Researcher: The target is a DUF596 domain-containing protein from Spirosoma, possibly just one domain of it.

Target sequence: MTLSIDTYTSIIDHLKSQFFATGELWAVTAYANDYGIIGDYTSYKNRIDLFSSVLEEILRMKEARVGSKGEFLSGSPEEQDTQFKNAFPTTLEEMNEKAAYWWYLDECPGGLVWYTDIDDNEFETSPTGDGRFYLWT

Starting nanobody: EVQLVESGGGLVQAGGSLRLFCAASGFTLKYHPTAWLRQAPGKRREWVALIQRGGRTYYADSVKDRFTISRDNAKNTVSLQMNSLKPEDTAIYFCARDKYNKFDLWGQGTQVTVSS

Where does the binder sit?

Modeller: Its site includes the target's Tyr101 and Tyr104, the Lys69 loop, Trp136, and the acidic Glu24, Glu122 and Glu124. Numbering is sequential along each chain, with no antibody scheme. Structures and binding changes alike are computed, not measured. Each trial modifies the parent, the best design so far.

Researcher: What does R53V do?

Modeller: The binder's Arg53, in CDR2, hydrogen-bonds to the target's Trp136 backbone. The variant is expected to be a weaker binder. It has no reliable pose, but valine's side chain cannot make that bond, a plausible cost.

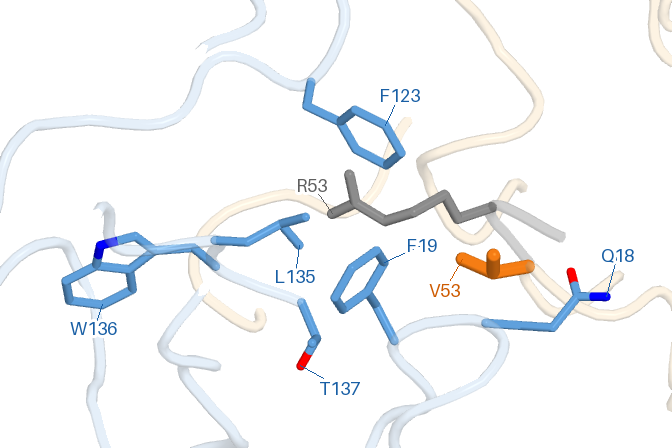
R53V near target Phe123 and Trp136, with the old side chain gray, the new one orange and target residues blue. These views use one predicted model apiece and draw its polar contacts as dashes; only those that persist from model to model count as bonds in the text.

Researcher: And N101L, in CDR3?

Modeller: Asn101 rests against the target's Gly111 and hydrogen-bonds to its Thr137. Leucine comes out behind in the prediction. Its placement is uncertain; it may be too bulky and nonpolar here.

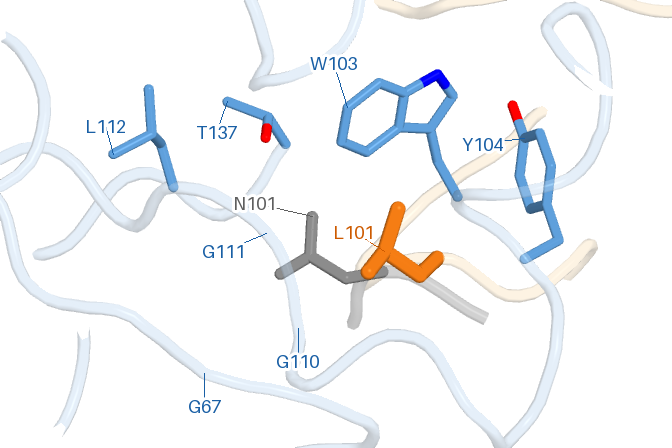
N101L beside target Gly111 and Thr137.

Researcher: What about its neighbour, with Y100D?

Modeller: Tyr100 lies against the target's Lys69, Gly70 and Trp136, and its backbone hydrogen-bonds to that of Lys69. A weaker binder is expected. No dependable pose emerges, though a short acid probably cannot cover the surface the ring does.

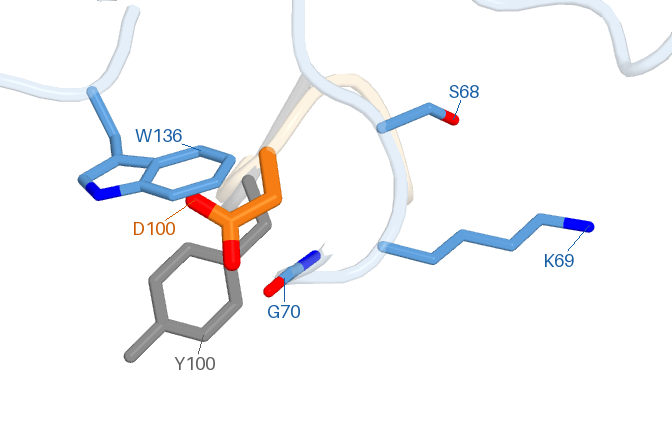
Y100D with target Lys69, Gly70 and Trp136.

Researcher: How does N101D fare?

Modeller: The parent still has Asn101 against target Gly111 and Thr137. Aspartate comes out behind in the prediction, with no trustworthy pose. Since it is about the size of asparagine, the likely problem is its charge or its inability to donate a hydrogen bond.

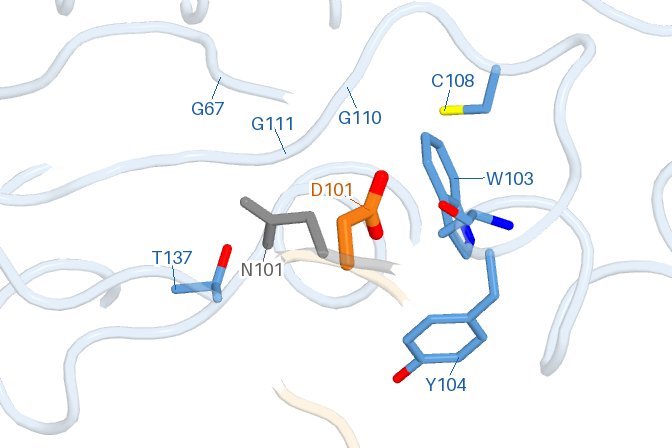
N101D among target Gly110, Gly111 and Thr137.

Researcher: What happens with P33V and L50A together?

Modeller: Pro33 in CDR1 grazes the target's Tyr104 and Thr137, while Leu50 in CDR2 leans on that same tyrosine. The pair is expected to give a weaker binder, and its pose is unresolved. Shortening the leucine may remove useful packing, but the two effects cannot be separated.

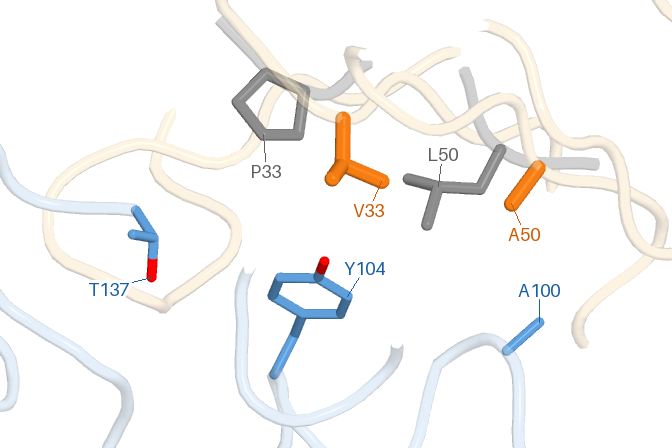
P33V and L50A around target Ala100, Tyr104 and Thr137.

Researcher: And N101S?

Modeller: This again replaces the asparagine touching target Gly111 and Thr137. Serine comes out ahead in the prediction, and this design becomes the parent. Ser101 hydrogen-bonds to the Gly111 backbone, suggesting that a small, neutral, polar residue suits this spot. Elsewhere, binder Trp47 gains a bond to the target's Glu97 backbone, while binder Lys102 loses one to its Leu105 backbone.

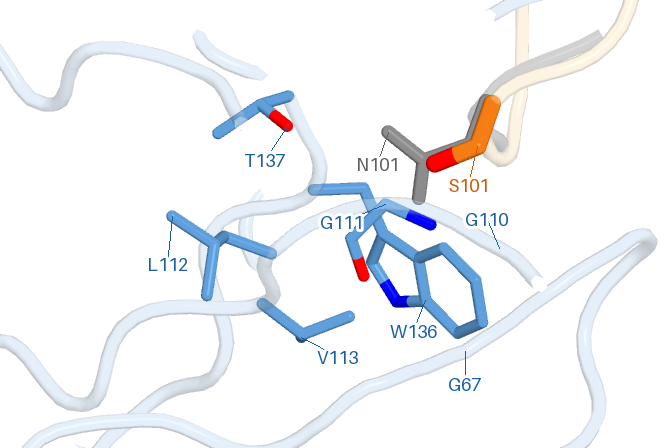
N101S near target Gly111, Leu112 and Thr137.

Researcher: What does Y100S do to that parent?

Modeller: Tyr100 still covers the target's Lys69, Gly70 and Trp136. This variant is expected to be a far weaker binder and cannot be placed reliably. Both serine and aspartate fall short here, so losing the large ring is the likely common cause.

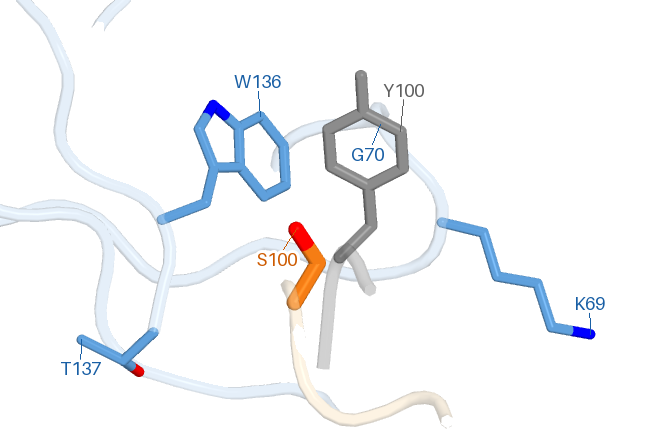
Y100S facing target Lys69, Gly70 and Trp136.

Researcher: How about Y31N, in CDR1?

Modeller: Tyr31 hydrogen-bonds to the target's Glu122 and lies against it and Phe123. The replacement is expected to make a stronger binder and is kept. Asn31 touches both residues and bonds to the Glu122 backbone, while binder Lys30 gains a salt bridge with Glu122. The smaller residue may free that carboxylate for the lysine.

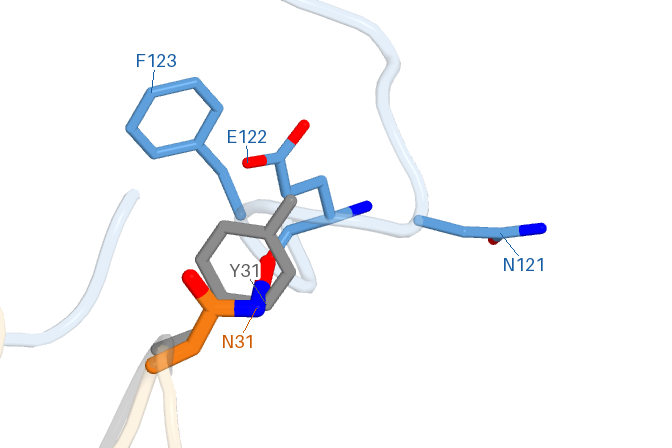
Y31N alongside target Glu122 and Phe123.

Researcher: What comes of G54F with G55D?

Modeller: Neither CDR2 glycine has a lasting contact with the target. In the prediction the pair comes out ahead, so both carry forward. Phe54 settles against the target's Phe19 and Phe123, whereas Asp55 finds no steady partner. Binder Arg53 gains a bond to the Phe123 backbone, and binder Arg56 bonds to the target's Gln18 backbone and touches its Phe20. Burying aromatic surface is a plausible explanation, although neither replacement is tested alone.

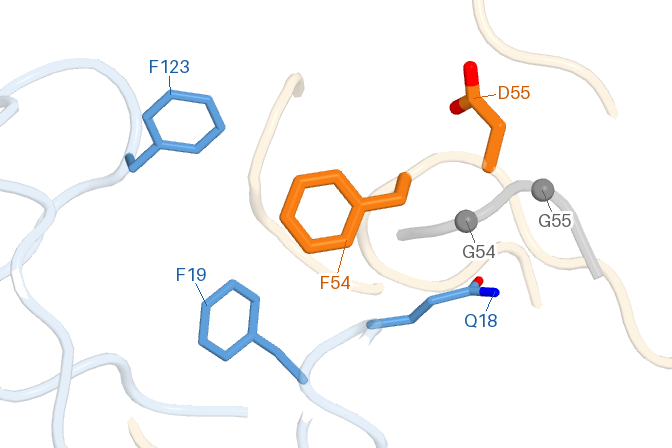
G54F and G55D near target Gln18, Phe19 and Phe123.

Researcher: And H32Y with Q52E?

Modeller: His32 in CDR1 hydrogen-bonds to target Glu124, and Gln52 in CDR2 to target Tyr104. This combination comes out behind in the prediction. Tyr32 keeps the Glu124 bond and adds packing, but Glu52 only brushes Tyr104. Binder Arg56 loses its salt bridge to target Glu24, and binder Lys102 loses its Leu105 backbone bond, which is present again in the parent. An added acid near Glu24 could be unfavourable, though either replacement may contribute.

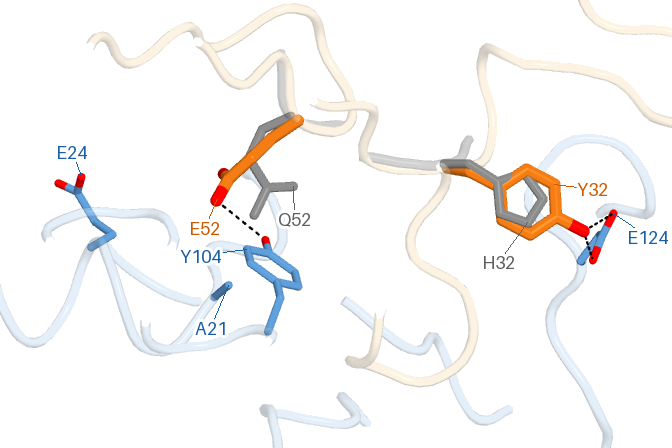
H32Y and Q52E with target Glu24, Tyr104 and Glu124.

Researcher: What about D98S, in CDR3?

Modeller: Asp98 sits against the target's Tyr104. With serine, the design is expected to be a stronger binder and becomes the parent. Ser98 keeps that contact, and binder Trp47 adds one with target Lys98. The contacts explain little; perhaps a neutral residue costs less to bury beside the ring than a carboxylate.

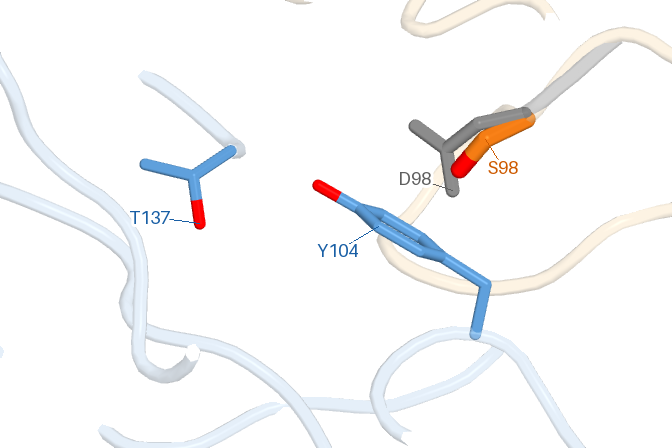
D98S beside target Tyr104 and Thr137.

Researcher: How does P33Q compare?

Modeller: In this parent, Pro33 rests on target Tyr104. Glutamine comes out behind in the prediction. It still touches Tyr104, and binder Asn31 and Lys102 gain contacts with target Glu122 and Asp106, respectively. However, binder Trp47 loses its hold on target Glu97 and Lys98. Proline's rigidity may help seat the binder, which would also fit the trial containing P33V.

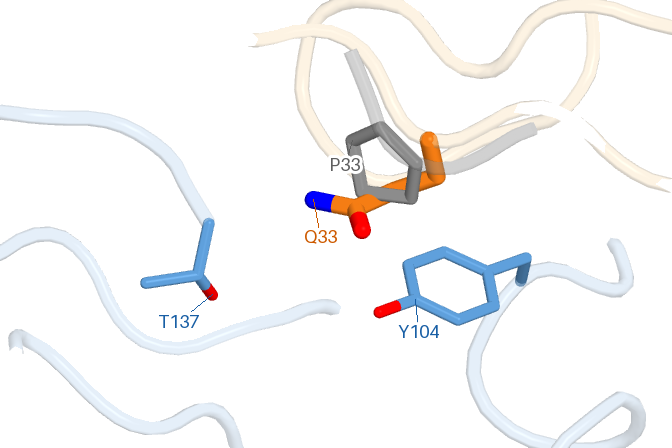
P33Q next to target Tyr104 and Thr137.

Researcher: And S101M?

Modeller: Ser101 now makes only light contacts, including with the target's Gly111, Leu112, Trp136 and Thr137. The methionine variant is expected to be a weaker binder. Met101 presses against those residues and binder Arg53 reaches Thr137, but binder Lys102 loses its bonds to the target's Trp103 and Leu105 backbone, and binder Asn31 leaves target Phe123. Extra bulk seems to displace useful neighbouring interactions.

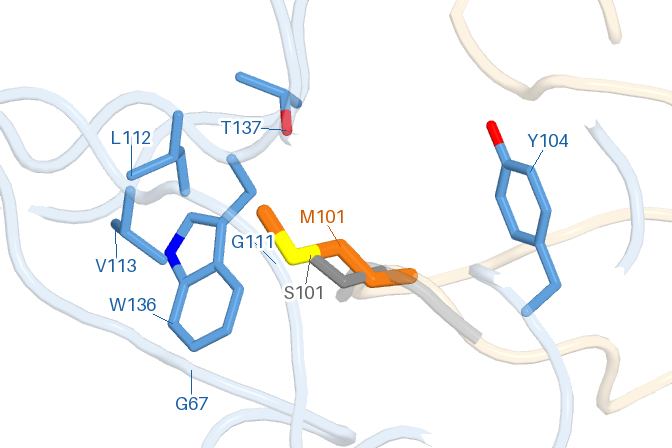
S101M among target Gly111, Leu112, Trp136 and Thr137.

Researcher: What do R56M and K102H do together?

Modeller: Arg56 in CDR2 touches target Phe20 and forms a salt bridge with Glu24. Lys102 in CDR3 lies along the target's Ser68, Lys69, Tyr104 and Leu105, bonding to the backbone of Trp103, Leu105 and Cys108. The prediction puts this pair behind the parent. Met56 retains only Phe20, and His102 only Lys69, although binder Arg53 gains contact with target Thr137. Methionine cannot form a salt bridge, and histidine probably cannot reach several carbonyls as lysine's ammonium group does. Either loss could matter.

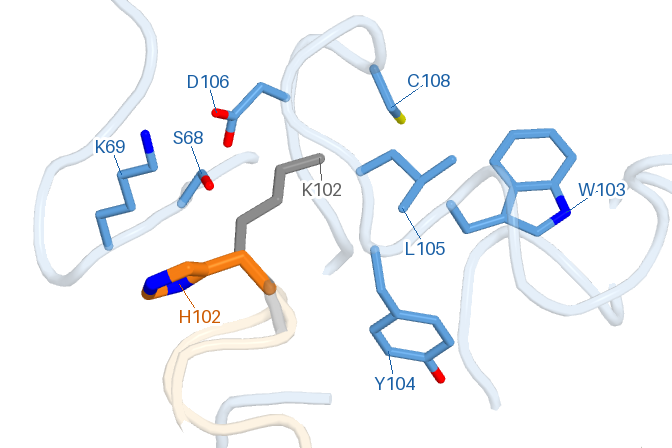
K102H with target Lys69, Trp103, Leu105 and Cys108.

Researcher: How about F54K?

Modeller: Phe54 contacts the target's Phe19 and Phe123. Lysine comes out about level in the prediction, so the parent stays. Lys54 forms a salt bridge with target Asp120 and meets Glu122 through packing and a backbone hydrogen bond, while binder Arg53 picks up target Thr137. Polar contacts apparently make up for the lost aromatic ones.

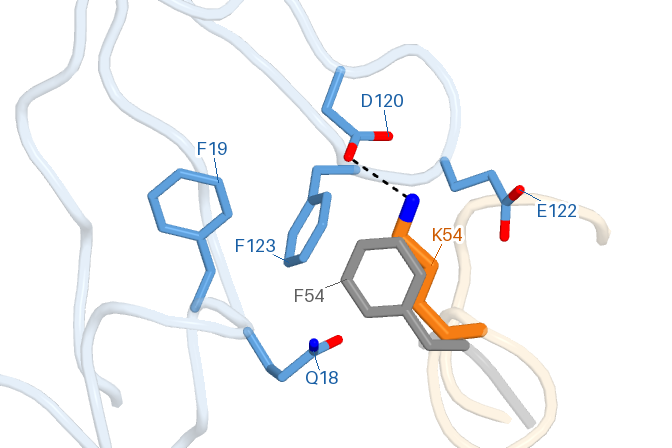
F54K near target Phe19, Asp120, Glu122 and Phe123.

Researcher: Which design is best overall?

Modeller: The one carrying Y31N, G54F, G55D, D98S and N101S. It is expected to be a far stronger binder than the starting nanobody, and its interface is predicted with confidence.

Its sequence: EVQLVESGGGLVQAGGSLRLFCAASGFTLKNHPTAWLRQAPGKRREWVALIQRFDRTYYADSVKDRFTISRDNAKNTVSLQMNSLKPEDTAIYFCARSKYSKFDLWGQGTQVTVSS

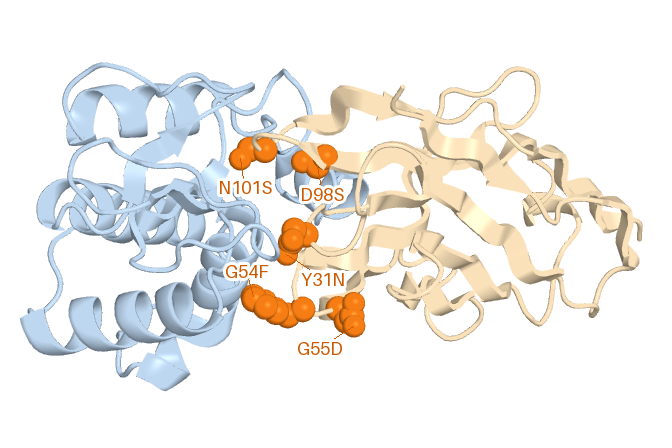
The whole final complex, with the target pale blue, the binder pale orange and side chains that differ from the start as orange spheres.

Researcher: What does this target want from a binder?

Modeller: The predictions favor hydrophobic cover for the target's Tyr101 and Tyr104, supplied by binder Pro33, Leu37, Trp47, Leu50 and Phe103, with neutral Gln52 and Ser98 alongside. In CDR3 they favor a large aromatic at 100, a small neutral polar residue at 101, and lysine at 102 to reach the target's backbone.

Binder Lys30 and Arg56 pair with target acids, while Asn31 and Arg53 bond to target backbone. Position 54 does about equally well with phenylalanine against the target's rings or lysine against its acids.

The predictions disfavor shrinking Tyr100, putting bulk or an acid at 101, valine at 53 and glutamine at 33. The cautions against changing His32, Leu50, Gln52, Arg56 or Lys102 are less certain, because they rest on paired replacements.